Side-chain substitutions in a minibinder against ornithine carbamoyltransferase

The target is a bacterial ornithine carbamoyltransferase, or a portion of it, with this sequence: MPWAKATPSCAINALAMLFFFTSTRTRGSFEAGMAQLGGHAAFIESQTTQISHGDTAKEIGEIYGRYFDGIAIRQCDWGVGNQYLREVAAASRVPVLNMQCDVYHPFQILADLMTIMEHYGREGIRGKTINVAWAYASSYQKPISVPQSLILLMTRFGMHVRLTHPPEYKLMPDIVEQARDNSKKHGGSFEIGHDFDEGFKGADILYPKSWGAC

The starting design is a 65-residue minibinder: SAADAELHEAAREMLLLFVMSFGWDVEVSDDPENESRLHIKVVNEDDPSRPFEFLLLSASEDAAQ

Predicted complex (target, then binder):
């Protein structure tokens, strides 16, 4: 029935959302983003899947790639997450989306930029200064995926980016280099400091959360 | 507008860095129904008639879900 009810020809997508570490916010975001286009998102926790029975990343990529139109994965274990996503992607015939790994947190950071743009306007954020503060808690390591994605995205968009952290809490060198290259290519600036008061001084935006217009 | 195009291109470039699939491209546009959302299409270059599509919500709208 080619005429049937003027149904659009674009595909209704099914997404598998595989969580090694649950996030209600990330889950809700992808569920809403799929549903608004008439698609579906399936919530899958690693401990309730065949992963707990020894299925490999290859098997997950092959199996879920046959059932779903995309696979989104959140695996934040240091030294493991990014490699796991790459292994699933190598075996999957459908796209594999990085919700968060140990290296990157891409969709949250893009969503944060969009919120900043709601405040300043899309024309107004170029040239603004953001201070990205980063430090480990003594009893808990926060994933460096957040500051690493932040400095890459914000320098790519031509912002003035200050990364502030204690000297011993360095980010990965190749990502720092990429942020510097982004600034050279797209305008803005990138600098690293170790004094939080100096980093905060005169910044338009403070991360963790201060959106400037508050 | 030029700012819209720059956002879409920056988002595309960053998503290509972060999308873990070989041989796929990413297209970014605004959601015409809600400017707090981006429309993301992940396109298989070998089968462009069947993209994987979703909406990316801003962080402020994110909290509403």

All structures here are computed, and every statement about binding is a prediction drawn from a modelled interface, not a measurement.

The target site combines a helical surface, including Phe107, Leu110, Met114 and Leu153, with a loop and strand running from Val94 to Asn98. Charged target residues such as Glu118, Arg122 and Arg156 lie alongside. The binder meets this site with two helices, three strands and their connecting loops. Each variant carries one substitution and is compared with the template, the best design so far, which at first is the starting design.

The first variant changes valine 42 to aspartate in the binder's second strand, where the valine rests against target Pro95. The predicted effect is strongly negative, and no reliable bound arrangement emerges. A likely reason is that a carboxylate must shed water to lie against a proline ring, which offers it no hydrogen bond in return.

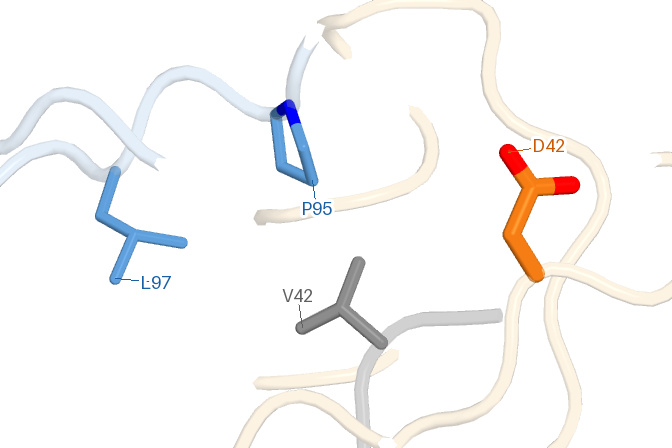
Valine 42 to aspartate, overlaid on the template's pose near target Pro95 and Leu97, with the old side chain gray, the new one orange and target residues blue. Only one of the repeated predictions is pictured each time, with dashes for its possible hydrogen bonds; the text counts only contacts that most of the models share.

Serine 36 to glutamine alters a binder loop residue that hydrogen bonds to target Glu118. Predicted binding is about the same, and the template stays. The glutamine leans against Glu118 without that bond, while the backbone of binder Glu35 gains one to target Arg122, so the changes may cancel.

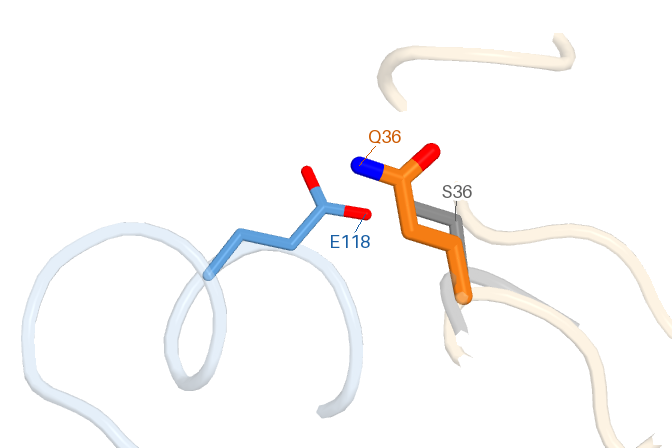
Serine 36 to glutamine, beside target Glu118.

In the binder's first helix, methionine 14 to glutamate replaces a side chain lying against target Leu152 and Leu153. The modelled interaction is essentially unchanged, and methionine is kept. The glutamate only grazes target Pro106, Leu110 and Leu152. The contacts do not explain why losing nonpolar packing costs so little.

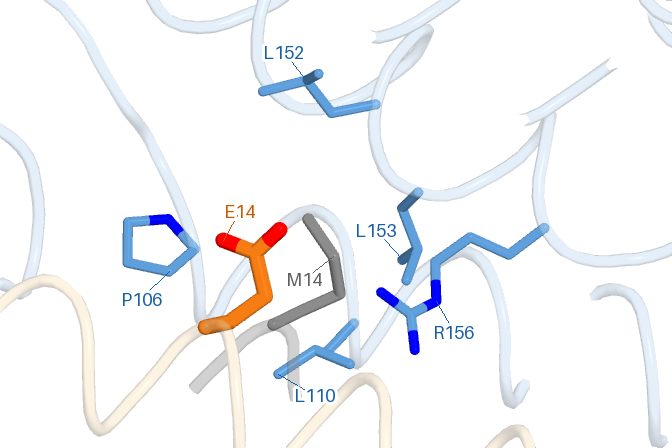
Methionine 14 to glutamate, among target Pro106, Leu110, Leu152 and Leu153.

Alanine 59 to leucine falls in the binder's second helix, where the alanine touches target Ala111 and Asp112 and its backbone hydrogen bonds to Ala111 and Thr115. The predicted effect is neutral, so the template stands. The leucine makes only faint contact with target Arg25, Ala111 and Thr115, suggesting that its extra bulk finds no pocket to fill.

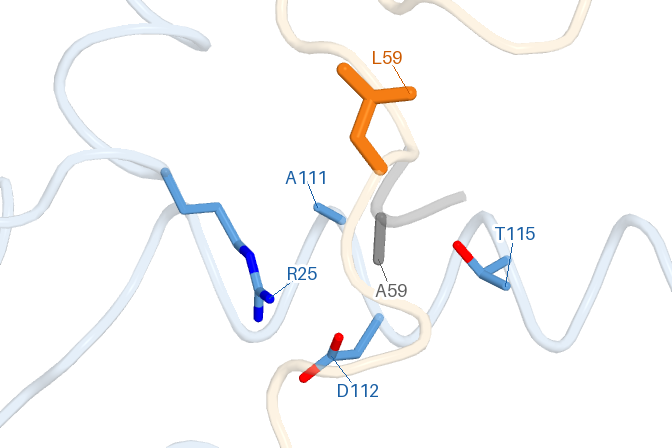
Alanine 59 to leucine, with target Arg25, Ala111, Asp112 and Thr115.

Next to it, serine 60 to arginine replaces a binder residue hydrogen bonded to target Glu118 and, through its backbone, to Thr115. The variant is predicted to bind about as well and is not adopted. The backbone bond survives, but no salt bridge to Glu118 forms. A nearby opposite charge does not guarantee pairing, perhaps because both groups are well served by water.

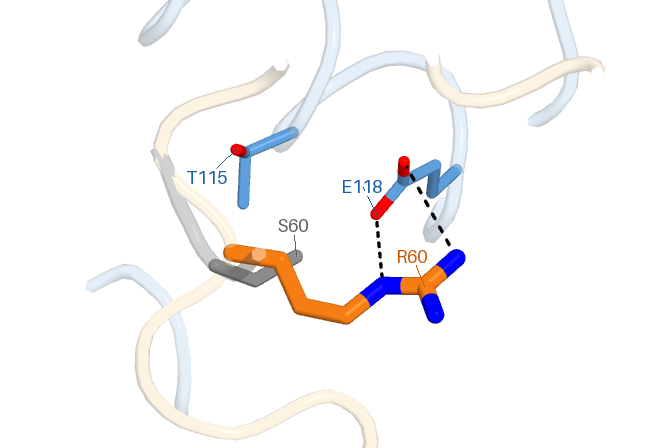
Serine 60 to arginine, near target Thr115 and Glu118.

On the binder's third strand, leucine 56 to tyrosine enlarges a residue nestled among target Phe107, Leu110 and Met114. The modelled interaction gets weaker, and leucine stays. The tyrosine keeps those neighbors and hydrogen bonds to the target backbone at Phe107 and Ala111. However, binder Ser58 loses target Met114 and Glu118, and binder Ala11 loses target Leu110. The ring probably disturbs more of the surrounding fit than its new bonds repay.

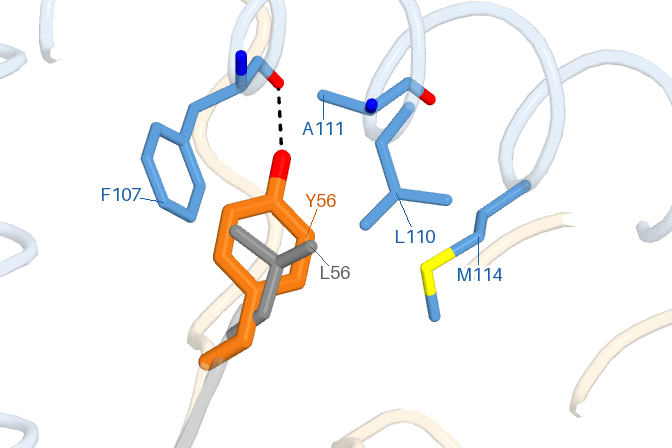
Leucine 56 to tyrosine, among target Phe107, Leu110, Ala111 and Met114.

Arginine 37 to glutamine shortens a side chain in the binder's second strand that touches and hydrogen bonds to target Gln36. Predicted binding hardly moves, leaving the template in place. The new residue merely brushes target Gln36 and Met114, and binder Ser60 loses its hydrogen bonds to the target, so these polar links appear to contribute little.

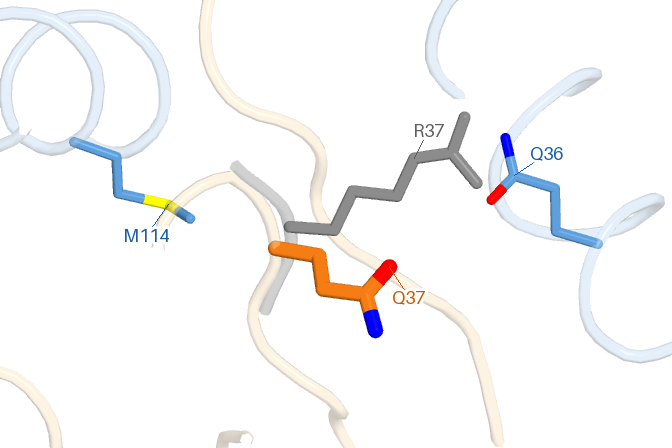
Arginine 37 to glutamine, near target Gln36 and Met114.

Phenylalanine 52 to histidine exchanges a ring in the binder's third strand that contacts target Asn13, Leu15, Met34, Asp69 and Gly70. This variant is a far poorer predicted binder and is set aside. It cannot be placed on the target with confidence, so its contacts are unknown. Plausibly the smaller, polar imidazole is costly to bury in this partly nonpolar patch.

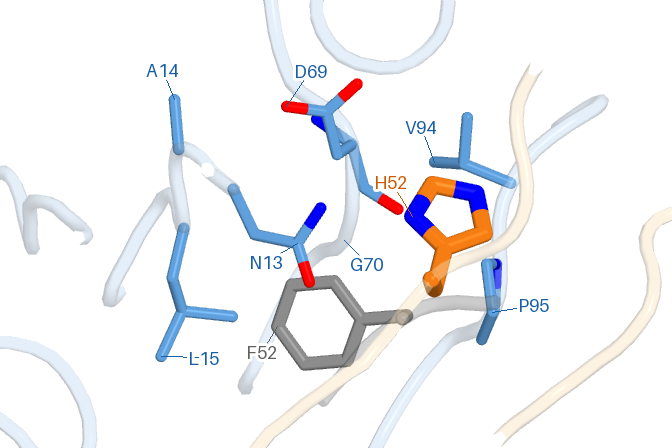
Phenylalanine 52 to histidine, overlaid on the template's pose near target Asn13, Leu15, Asp69, Gly70 and Pro95.

Serine 60 to glutamine returns to the binder residue bonded to target Thr115 and Glu118. There is no appreciable predicted effect, and serine remains. The glutamine holds neither bond and only skims both residues. Together with the arginine variant, this suggests that the interface depends little on this side chain.

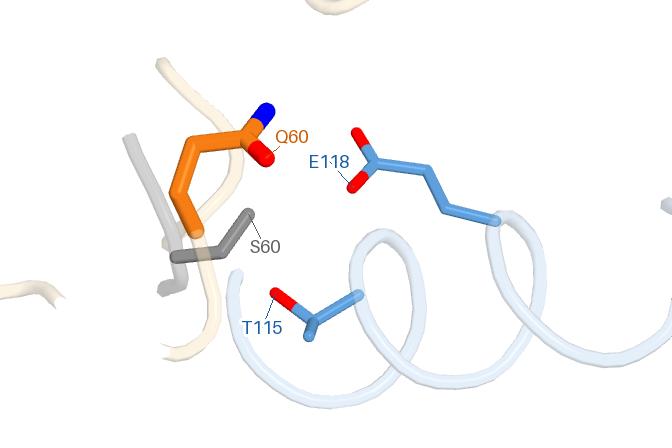
Serine 60 to glutamine, near target Thr115 and Glu118.

In the loop after the binder's first helix, methionine 20 to leucine replaces a residue lying along target Arg86. The modelled interaction holds steady, and the template is unchanged. Leucine gives up Arg86 for a glancing contact with target Val96, which implies that the original contact is worth little in this template.

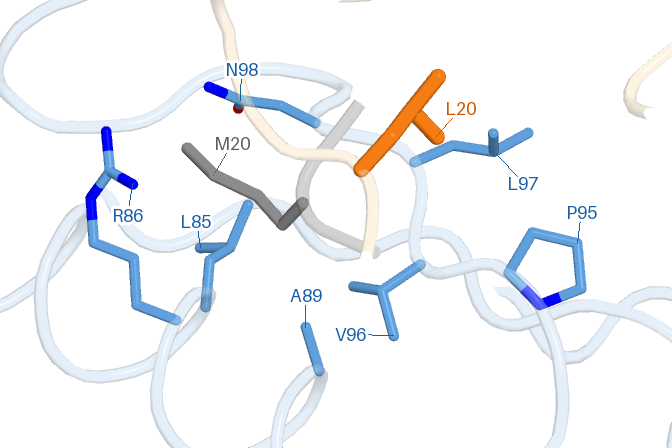
Methionine 20 to leucine, with target Leu85, Arg86, Val96 and Asn98.

Valine 42 to asparagine puts a neutral amide at the binder position facing target Pro95. The variant is predicted to bind much worse, with no dependable placement on the target, and valine stays. Since aspartate and asparagine fare alike, charge alone is an unlikely cause. Both are polar, and both lack the branching next to the backbone that suits valine to a strand.

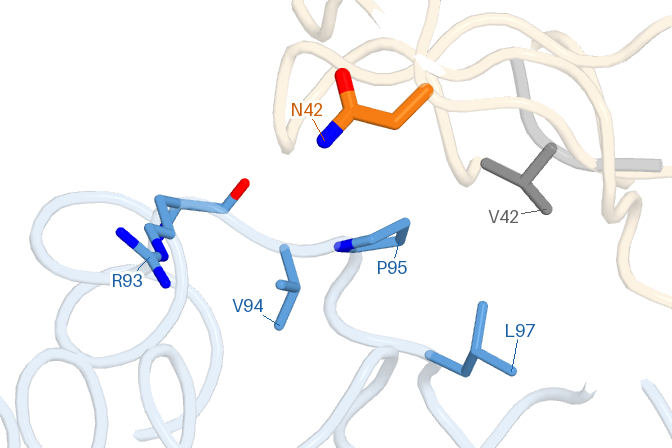
Valine 42 to asparagine, overlaid on the template's pose near target Arg93, Val94, Pro95 and Leu97.

Phenylalanine 18 to glycine removes a ring at the end of the binder's first helix that lies against target Tyr104 and Pro106. The predicted effect is positive, and this variant becomes the template. The glycine scarcely reaches target Asn98, but binder Leu17 now meets Tyr104, and binder Met14 gains target Pro106 and Ser149. The ring may have been keeping its neighbors from settling onto the surface.

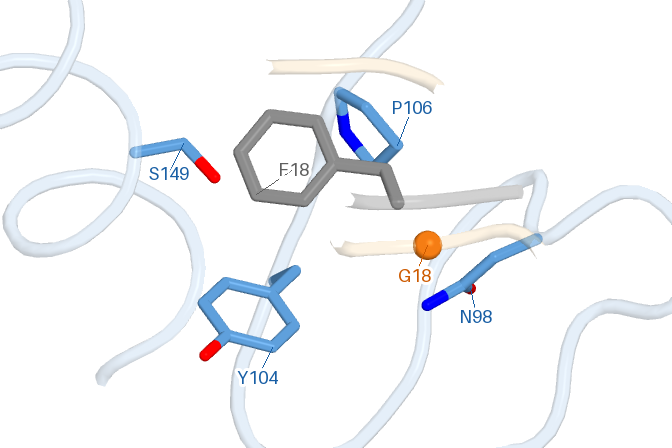
Phenylalanine 18 to glycine, with target Asn98, Tyr104, Pro106 and Ser149.

Aspartate 62 to alanine removes a charge from the binder's second helix. The aspartate pairs with target Arg25 in the starting design but has no persistent partner in the current template. The modelled interaction gets stronger, and the substitution is carried forward. Alanine has no lasting target contact either, and binder Leu55 and Leu56 lose contacts, so the interface does not explain the gain. Alanine's preference for helices may contribute.

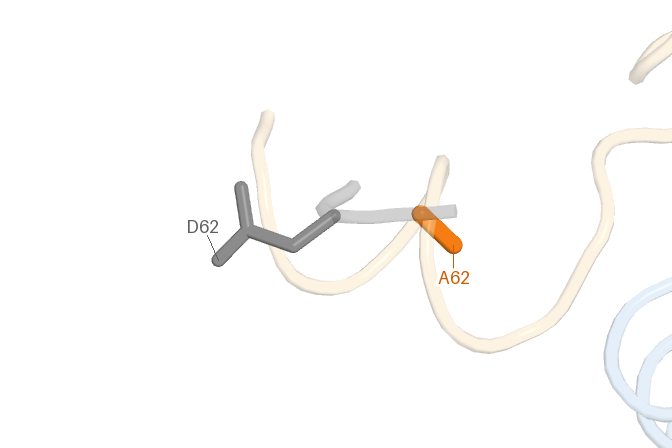
Aspartate 62 to alanine, with the earlier binder overlaid on the variant's pose and no target residue close enough to draw.

Phenylalanine 52 to leucine changes the binder ring that now touches target Leu15, Asp69, Gly70 and Pro95. The variant is a comparable predicted binder, and phenylalanine is retained. Leucine fits against target Asn13, Asp69, Pro95 and Leu97. Although histidine was tried on an earlier template, the comparison suggests that nonpolar character matters more here than aromaticity.

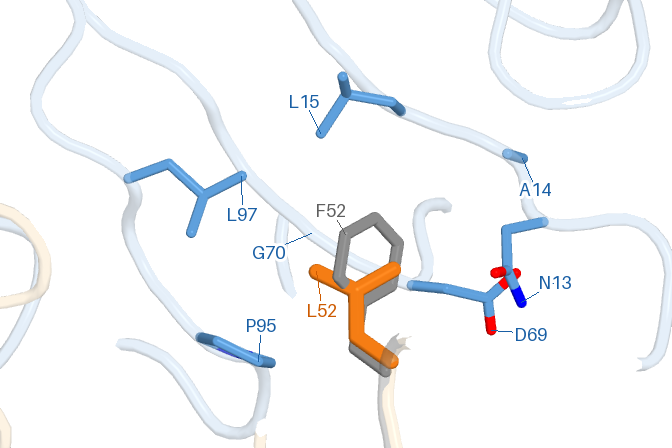
Phenylalanine 52 to leucine, among target Asn13, Leu15, Asp69, Pro95 and Leu97.

Alanine 10 to leucine adds bulk where the binder's first helix meets target Arg156 and Phe157. The modelled interaction gets much weaker, so alanine stays. Leucine keeps these neighbors and reaches target Leu153, but binder Met14 loses target Ser149 and binder Phe52 loses target Pro95. The larger side chain probably acts as a wedge, shifting the binder as a whole.

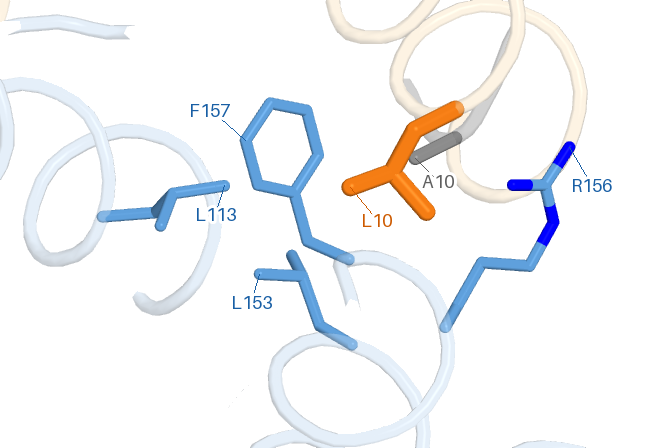
Alanine 10 to leucine, with target Leu113, Leu153, Arg156 and Phe157.

One turn earlier in that helix, leucine 7 to proline replaces a residue in contact with target Met117 and Arg122. The predicted effect is negative, and the template is kept. Proline touches target Phe157 instead, binder Ala3 loses target Arg122 and Glu123, and binder Asp4 loses its salt bridge to Arg122. Lacking a backbone amide hydrogen, proline likely distorts the start of the helix.

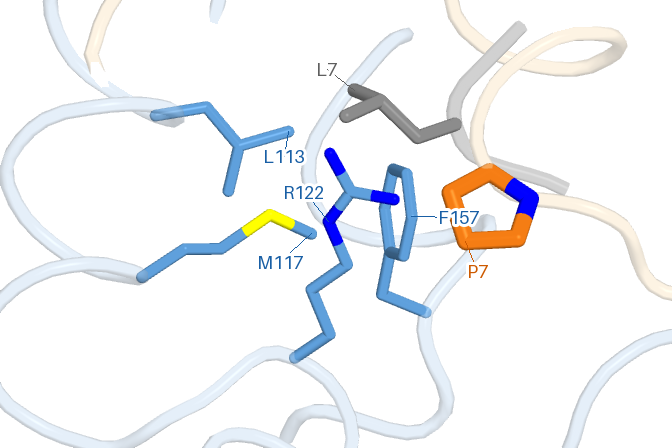
Leucine 7 to proline, with target Leu113, Met117, Arg122 and Phe157.

Serine 21 to asparagine lengthens a binder loop residue that lightly touches target Ala89 and Val94. The variant is predicted to bind better and becomes the template. Asparagine hydrogen bonds to the target backbone at Val94 and Val96 and rests on Pro95, while binder Met20 gains a bond between its backbone and that of Val96. The amide, able both to donate and to accept hydrogen bonds, seems to fasten the loop along the target strand.

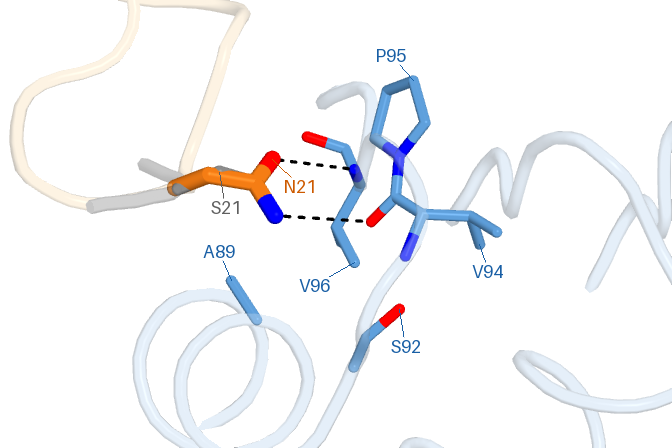
Serine 21 to asparagine, beside target Ala89, Val94, Pro95 and Val96.

The best design overall combines phenylalanine 18 to glycine, aspartate 62 to alanine and serine 21 to asparagine. Its interface is modelled with confidence, and it is predicted to bind far better than the starting design. Its sequence is: SAADAELHEAAREMLLLGVMNFGWDVEVSDDPENESRLHIKVVNEDDPSRPFEFLLLSASEAAAQ

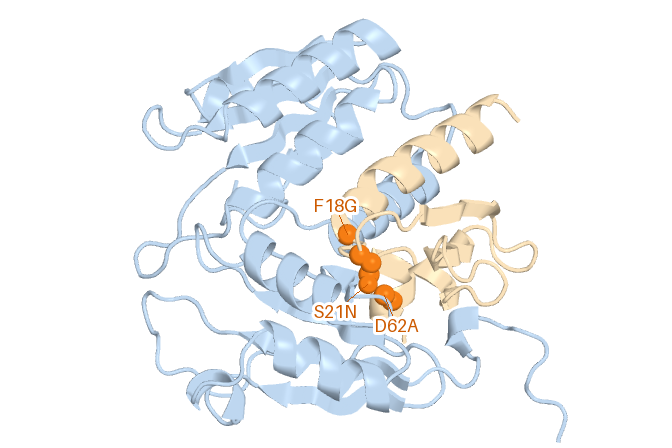
The final complex, with the target pale blue, the binder pale orange and the side chains that differ from the start as orange spheres.

Against this target, the predictions favor nonpolar binder residues around target Pro95: valine at 42, and phenylalanine or leucine at 52. On the target's helical surface they favor leucine at binder positions 7 and 56, and a small alanine at 10. They also favor glycine at 18, which seems to let the first helix settle, asparagine at 21 to engage the target backbone, and alanine over an unpaired aspartate at 62. Binder positions 14, 20, 36, 37, 59 and 60 tolerate the substitutions tried, without predicted gain. The predictions disfavor polar side chains at 42 and 52, proline at 7, and added bulk at 10 or 56, even when the larger residue makes new contacts of its own.